Engineer: The target is the ribosomal RNA large subunit methyltransferase K/L-like methyltransferase domain-containing protein from Thermoproteus: MPCRVLLNRRYPCLSLEEAAALADALGCSIRAEGEEIVFECGDCGGLARAAYLRPVEVRRGGRRPLAYRTTATMDPLTARLMVNLARVKPGDKVLEPFIGVGAIAVEAEGIGAYVVGVDIDIDLLKAARSNTNADLIHGDARLLPLRPGFDAAVGDPPYGRLSIVEGEVKKLLYAVAEALPGLVKPGGRVVLAGPIYFDLNLYSCSMYLHGGLYRLIYIIRANQEEAPRNTPSPYTSGERSNLGTA

The starting design is a 64-residue minibinder: MEIDKSGFGEVPEKFHQYKIKMIEAQIENPDDFGLEDLTEEEKKEYLEDAKKHLEYLKKIKFKK

Predicted structure:
């Protein structure tokens, strides 16, 4: 039975990236049909985790409430989108280098992931303790003495209305984007929210916020290993590519 | 500098082209693509960034 999802017409880039990411995490192949993406899965139940995509055959799963929120707390649907874009699977170990109150961590835990969260602000870590079961580290995300081995990293660096000048925000994003892939397994994803910086040459999808505020969601594939390649011309890899198979 | 092509190996090039087509359609018909609730100034800002983002996506190269 085909499993259909509707694209979020406002965000074509993020919707299609979510579709590709869910297909990989669920082990489905996909095709586009107008405004619909058709998933070829064993069943449609896994699509309940969709964030921006709207599944037809299943209801999207409910969001977990946060006991503590701030005005800077990421919207739950966006937090779920970022977790999905990181291709998180049940049992994955996820690094959240700017855990804040734990909005992203709650969505990752809802999928069955294990979260290690970092924040420089001890008061935010107290809130994250109340909201999540993550292992929490008080520290600077740029200088973490962590061993490689995470399946993914997901973060929303603090770009708020702090006195940080724009150049310092850009430096923080670049530093984290450079450091985090080394902590993630080859082929895993680092997903970062941030202001629009097209001059960083990082792959991204745009998310327009109201009131003239913009966000990019940066998607970085960690240290992609060169898989052994078959160089003879009529060569196929058995079934399907990693994106089309589980 | 080479751009990280998240999710886009040699296999998904058609999917990337579909993304480009959808963004082009949004630029041409914003009220039909989820932007009808924006003010005219907000639409103008969105479309300016969408055009920049589209040019960025078109620079992505796939292996033959």
């Amino acid at each position: 039975m085909p499993c259909r999802v509707l694209l979020n017409r406002r965000y074509p880039c993020l919707s299609l990236e979510e579709a590709a990411a869910l297909a990989d995490a669920l082990g489905c192949s996909i095709r586009a049909e107008g405004e619909e993406i058709v998933f070829e899965c064993g069943d449609c139940g896994g699509l309940a985790r969709a964030a921006y995509l709207r599944p037809v055959e299943v209801r999207r799963g409910g969001r977990r409430p946060l006991a503590y929120r701030t005005t800077a707390t990421m919207d739950p649907l966006t937090a779920r989108l970022m977790v999905n874009l990181a291709r998180v699977k049940p049992g994955d170990k996820v690094l959240e280098p700017f855990i804040g109150v734990g909005a992203i961590a709650v969505e990752a835990e809802g999928i069955g992931a294990y979260v290690v969260g970092v924040d420089i602000d001890i008061d935010l870590l107290k809130a994250a303790r109340s909201n999540t079961n993550a292992d929490l580290i008080h520290g600077d995300a740029r200088l973490l003495p962590l061993r490689p081995g995470f399946d993914a990293a997901v973060g929303d660096p603090p770009y708020g209305r702090l006195s940080i000048v724009e150049g310092e925000v850009k430096k923080l994003l670049y530093a984290v984007a450079e450091a985090l892939p080394g902590l993630v397994k080859p082929g895993g994803r680092v997903v970062l929210a941030g202001p629009i910086y097209f001059d960083l040459n990082l792959y991204s999808c745009s998310m327009y916020l109201h009131g003239g505020l913009y966000r990019l969601i940066y998607i970085i594939r960690a240290n992609q290993e060169e898989a052994p390649r078959n160089t003879p011309s009529p060569y196929t890899s058995g079934e399907r590519s990693n994106l089309g198979t589980a | 500098m080479e751009i990280d092509k998240s999710g886009f190996g040699e296999v998904p090039e058609k999917f990337h082209q579909y993304k480009i087509k959808m963004i082009e359609a949004q630029i041409e018909n914003p009220d039909d693509f989820g932007l009808e609730d924006l003010t005219e100034e907000e639409k103008k800002e969105y479309l300016e960034d969408a055009k920049k983002h589209l040019e960025y996506l078109k620079k992505i190269k796939f292996k033959k």

Where does it sit?

Analyst: Its first helix lies against target Pro12, Cys13, Leu16 and Glu17, and its second against target Phe198, Tyr203, Tyr208 and Tyr214. The loop between them meets target Arg9 and Arg10. Every structure and binding verdict here is computed, not measured.

Engineer: The starting design is the first incumbent, the best so far, which each round mutates. Are D4E, Q26I and Y46E together likely to reinforce the interaction?

Analyst: No, likely badly undermined, with no reliable pose. Binder Asp4 is peripheral, but Gln26 and Tyr46 hydrogen-bond to the target backbone at Arg10. Isoleucine's side chain cannot do that, and glutamate lacks a ring to lay against target Tyr208. Either could contribute.

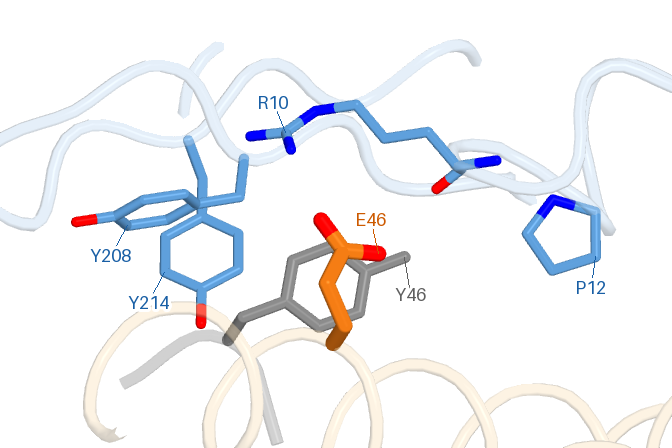
Y46E near target Arg10, Pro12, Tyr208 and Tyr214, with the old side chain gray, the new one orange and target residues blue. Throughout, dashed lines are the polar contacts of just the one model drawn; a bond that most other predictions lack is treated as absent in the text.

Engineer: Your verdict on Y18H: tighter, looser or the same?

Analyst: Predicted looser, and the placement becomes uncertain. In the first helix, binder Tyr18 rests on target Leu16 and Ala32 and hydrogen-bonds to the backbone of target Gly34. Smaller, more polar histidine may suit that nonpolar patch less well.

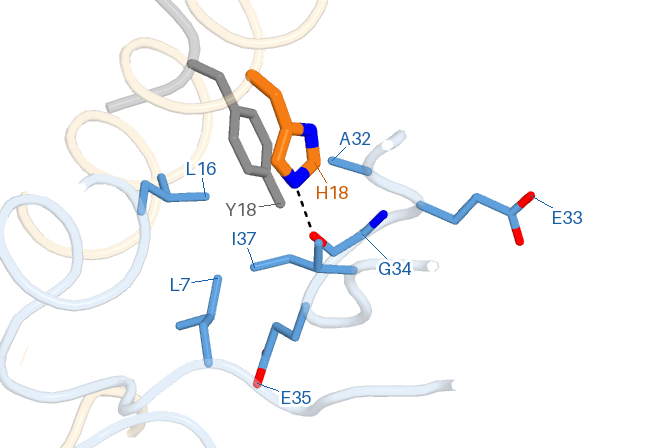
Y18H near target Leu16, Ala32 and Gly34.

Engineer: What would you expect from Y56R?

Analyst: Expect much weaker binding, with no dependable pose. In the second helix, binder Tyr56 lies against target Tyr203 and hydrogen-bonds to the backbone there and at Leu202. A flexible, charged arginine probably cannot reproduce that fit.

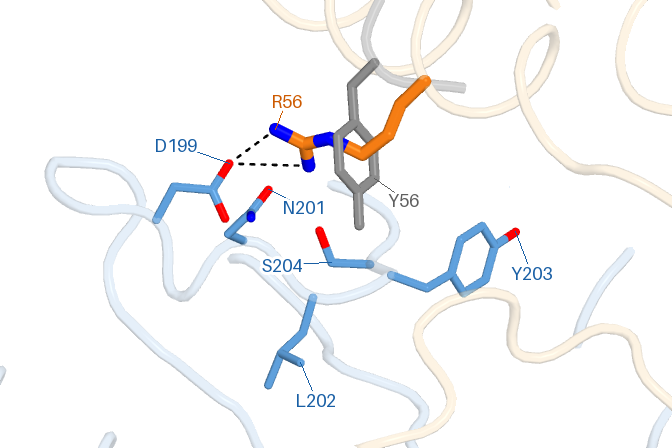
Y56R near target Leu202, Tyr203 and Ser204.

Engineer: Evaluate the effect of D4Y, E45W and Y56L on affinity.

Analyst: Predicted affinity decreases. The binder shifts, and its Trp45 trades glutamate's hydrogen bonds for packing on target Ile196, Tyr208 and Tyr214. Neither binder Tyr4 nor Leu56 finds a steady partner. Losing Tyr56 is a plausible cause, though not an isolated one.

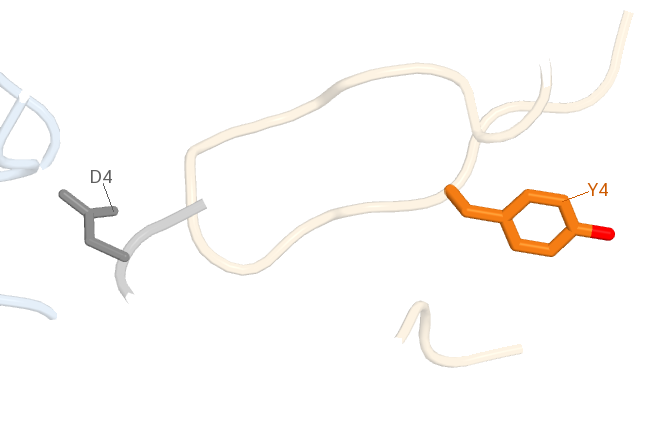
D4Y, with the old binder overlaid on the new pose and no target residue near enough to draw.

Engineer: Does K52S enhance binding?

Analyst: No, it is predicted to reduce binding. The long side chain of binder Lys52 leans on target Phe198, whereas serine only grazes target Glu239. The pose moves and the binder's Gln26 and Tyr56 each lose a hydrogen bond, so lysine may help seat the second helix.

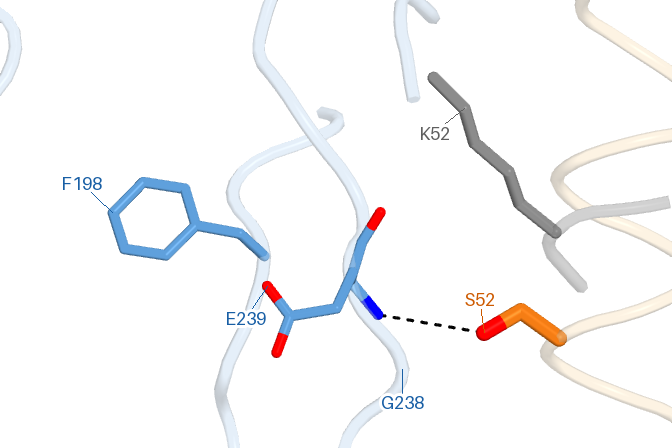
K52S near target Phe198 and Glu239.

Engineer: Are D37E, E45Q and L57A likely to strengthen the interaction?

Analyst: No, likely severely weakened, with no trustworthy pose. Binder Asp37 forms a salt bridge with target Arg10, Glu45 hydrogen-bonds to target Tyr208, and Leu57 touches target Tyr203. The mutations respectively lengthen, neutralize and shorten these side chains, and their effects cannot be separated.

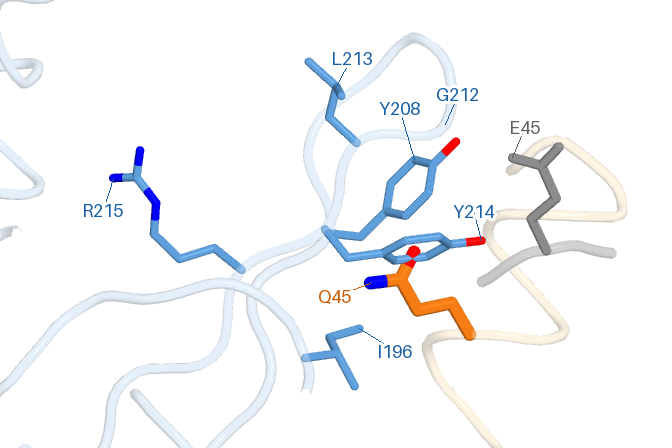
E45Q near target Tyr208 and Tyr214, with the variant overlaid on the earlier pose.

Engineer: Q26H, E45K and D49E: tighter, looser or the same?

Analyst: Predicted far looser, without a credible pose. Histidine may miss the bonds that binder Gln26 makes to the backbone of target Arg9 and Arg10. Lysine reverses a charge beside target Tyr208, and glutamate lengthens the side chain against target Tyr214. No single culprit emerges, and the starting design stays the incumbent.

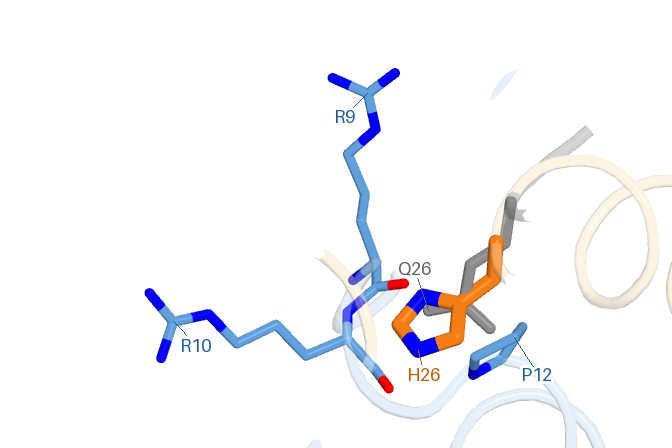
Q26H near target Arg9, Arg10 and Pro12.

Engineer: What should I expect from F15R, D32E and D49H?

Analyst: Probably stronger binding, so all three enter the incumbent. Binder Phe15 fills a nonpolar patch around target Leu16 and Ile30. In a shifted pose, Arg15 instead forms a salt bridge with target Glu17 and bonds to the backbone of the target's tail, despite the nearby positive charge of target Arg87. Binder His49 keeps aspartate's contact with target Tyr214, adding Ile196 and a hydrogen bond to Ser206. Binder Glu32 preserves a backbone bond to target Arg9. The credit cannot be divided.

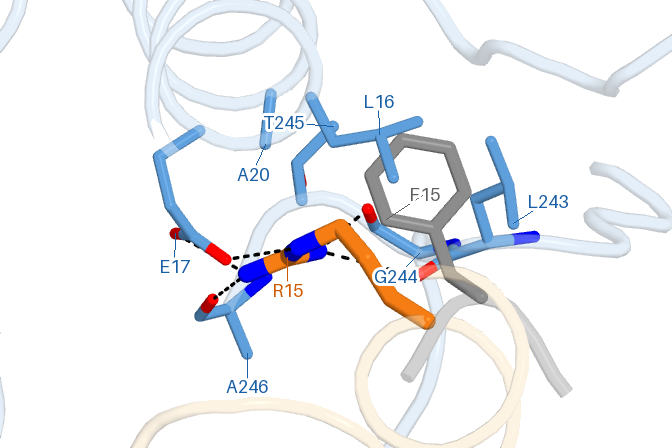
F15R near target Leu16, Glu17, Ala20 and Leu243.

Engineer: How does K5W affect affinity?

Analyst: Computed affinity decreases. Binder Lys5, in the opening loop, hardly meets the target, while tryptophan settles on target Leu16 and Arg31. But the binder shifts, and its Glu10 loses a salt bridge to target Arg221. The new packing may cost more than it earns.

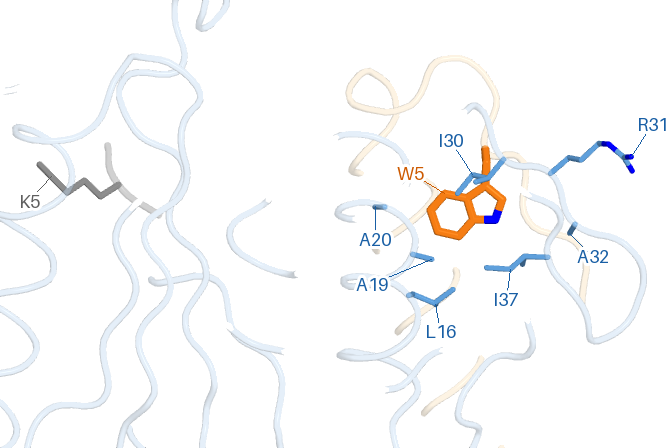
K5W near target Leu16, Arg31 and Ala32, with the old binder overlaid on the new pose.

Engineer: Does the E2R, K19Y and K64D variant enhance binding?

Analyst: No, modelled binding is reduced. Binder positions 2 and 64 have no lasting contacts before or after. Binder Tyr19 still lies against target Cys13 and Leu16, but replaces lysine's salt bridge to target Glu17 with a hydrogen bond. Losing that charge pairing may matter, though the pose also moves.

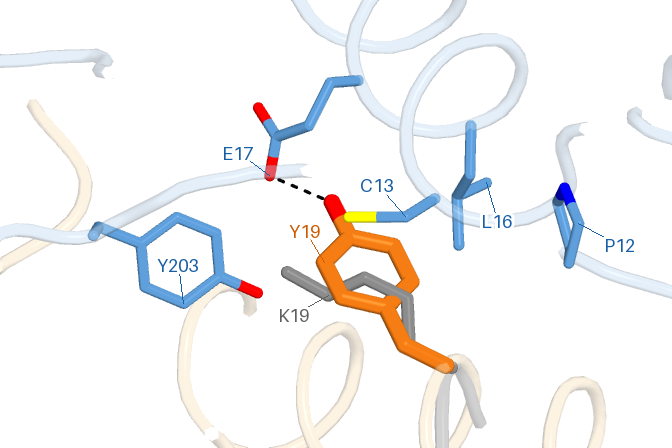
K19Y near target Cys13, Leu16, Glu17 and Tyr203.

Engineer: Are K19R, E42D and H53M likely to reinforce the interaction?

Analyst: No, likely undermined. Binder Arg19 keeps the charge, yet bonds to target Tyr203 and Ser204 rather than Glu17. Binder Met53 retains only the contact with target Phe198, losing histidine's hydrogen bonds to target Ser204 and Ser206. Binder position 42 stays marginal, so I suspect the other two mutations.

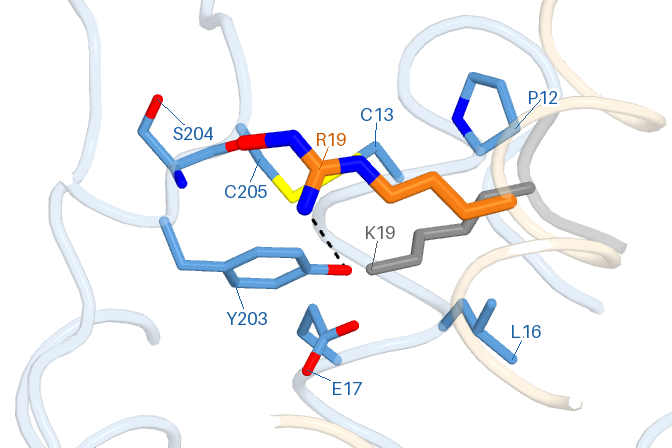
K19R near target Glu17, Tyr203 and Ser204.

Engineer: Your verdict on Y18D, K19H and Y56M?

Analyst: Predicted much looser. Binder Asp18 gives up tyrosine's hold on target Leu16 and Ala32, His19 keeps only target Cys13, and Met56 loses the bond to the backbone of target Leu202. Both helices lose contacts as the pose shifts, so the damage may be shared.

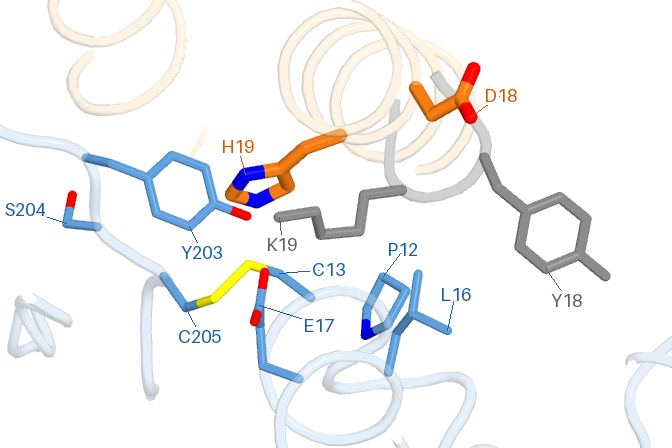
K19H and Y18D near target Cys13, Leu16, Glu17 and Tyr203.

Engineer: What would you expect from Y46F?

Analyst: Expect stronger binding, probably, and it joins the incumbent. Without the hydroxyl, binder position 46 cannot bond to the backbone of target Arg10. As the pose adjusts, phenylalanine instead nestles against target Arg10 and Tyr11 while keeping Tyr208. Ring packing seems to matter more here than that bond.

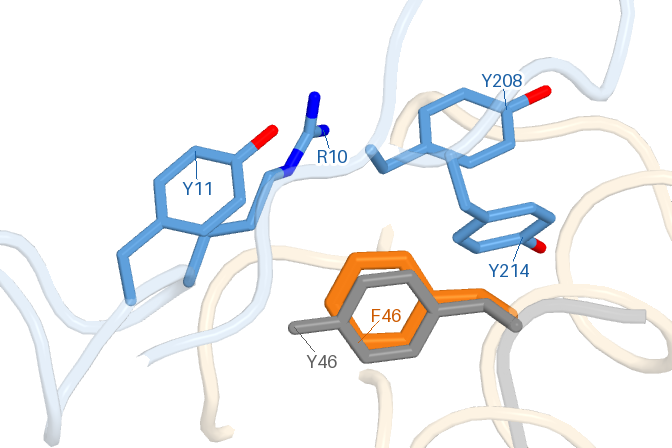
Y46F near target Arg10, Tyr11, Tyr208 and Tyr214.

Engineer: Evaluate L57W for affinity.

Analyst: Predicted affinity falls. Binder Leu57 touches target Tyr203, whereas tryptophan reaches target Cys13. The pose shifts and binder His53 loses its own contact with target Cys13, suggesting that the bulky ring crowds a useful neighbor.

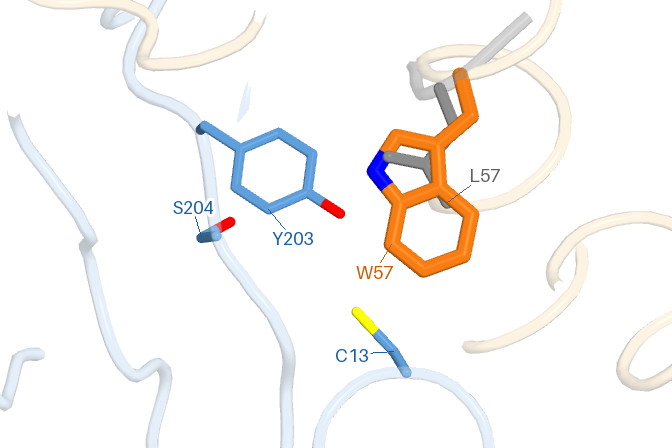
L57W near target Cys13, Tyr203 and Ser204.

Engineer: Does M22V improve binding?

Analyst: No, binding is predicted to weaken. In the first helix, binder Met22 spans target Leu7 and Pro12. Short, branched valine reaches only Pro12, and binder Leu57 also slips off target Tyr203. This nonpolar spot appears to reward length.

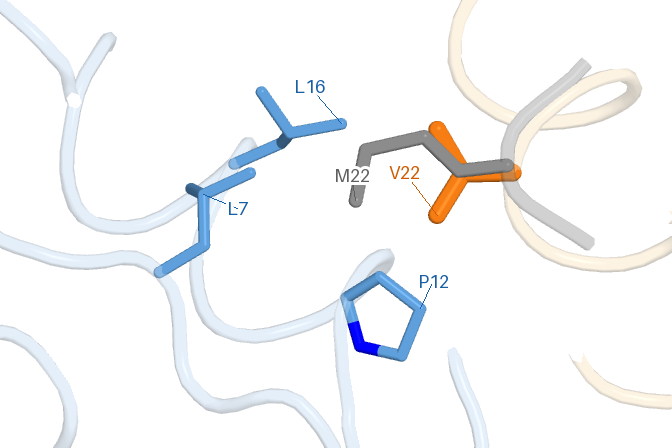
M22V near target Leu7, Pro12 and Leu16.

Engineer: Is R15N likely to reinforce the interaction?

Analyst: No, likely greatly undermined. Binder Arg15 lies along target Leu16 and Ala20 and pairs with target Glu17, while asparagine holds no stable contact. Being short and neutral, it presumably supplies neither arginine's salt bridge nor the packing that arginine and phenylalanine both offer.

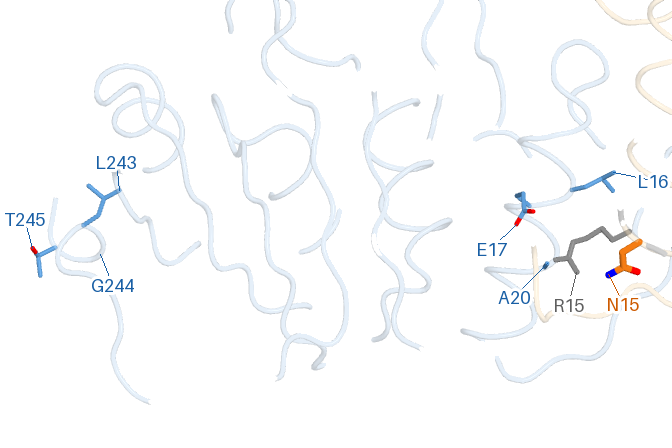
R15N near target Leu16, Glu17 and Ala20.

Engineer: K5W, Y18I and F46H: tighter, looser or the same?

Analyst: Predicted tighter, and all three pass into the incumbent. In a shifted pose, binder Trp5 covers target Leu7, Leu16 and Ala32, where lysine had no steady contact. Binder Ile18 keeps target Leu16 but releases Ala32 and Gly34. Binder His46 retains phenylalanine's packing partners, though not its backbone bond to target Tyr214. K5W alone fares worse in an earlier incumbent, so context seems to matter. Perhaps the smaller Ile18 makes room, but no variant isolates that.

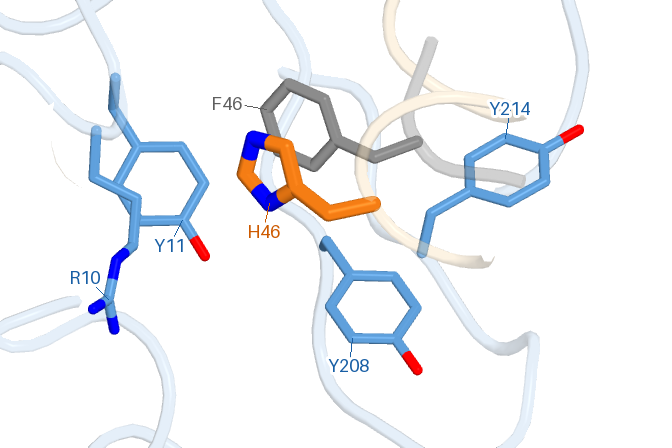
F46H near target Arg10, Tyr11, Tyr208 and Tyr214.

Engineer: What do you expect from E32W, G34A and E45N?

Analyst: Much weaker binding, most likely. Binder Trp32 keeps the backbone bond to target Arg9, but Ala34 loses glycine's bond to target Arg10, perhaps because the loop needs glycine's flexibility. Binder Asn45 leaves target Tyr208 for the backbone of Gly211. Either loss could contribute, and the incumbent stands.

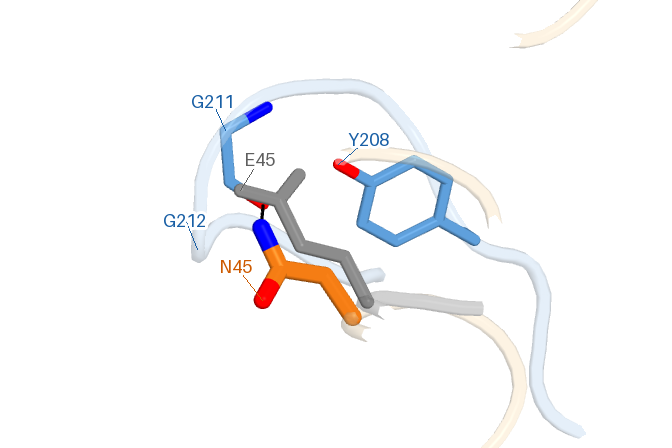
E45N near target Tyr208, Gly211 and Gly212.

Engineer: Which design comes out best overall?

Analyst: The one carrying K5W, F15R, Y18I, D32E, Y46H and D49H. It has a confidently modelled interface and is predicted to bind far better than the start: MEIDWSGFGEVPEKRHQIKIKMIEAQIENPDEFGLEDLTEEEKKEHLEHAKKHLEYLKKIKFKK

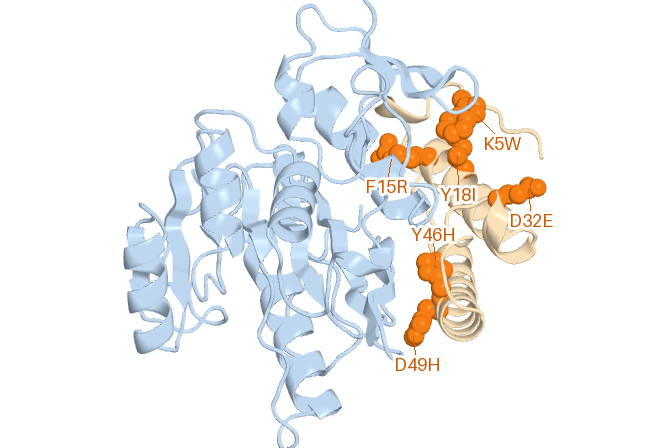
The final complex, with the target pale blue, the binder pale orange and side chains that differ from the start as orange spheres.

Engineer: What does this target want from a binder?

Analyst: The predictions favor nonpolar cover for target Leu7, Pro12 and Leu16, supplied by binder Trp5, Phe8, Ile18 and Met22, with Trp5 favored only alongside other mutations. Target Glu17 suits long, positive partners, here binder Arg15 and Lys19. Target Arg9 and Arg10 take hydrogen bonds from binder Gln26 and the backbone at 32 and 34, while binder Asp37 pairs with that Arg10.

Along the second helix, they favor rings at binder positions 46 and 49 and glutamate at 45, around target Tyr208. Binder His53 and Tyr56 combine packing with hydrogen bonds to the target stretch from Leu202 to Ser206.

They disfavor shortening binder Arg15, Met22 or Lys52, putting histidine at 18, enlarging Leu57 to tryptophan and replacing Tyr56. More tentatively, since these change only in combinations, they favor leaving binder Lys19, Gln26, Gly34, Glu45 and His53 alone.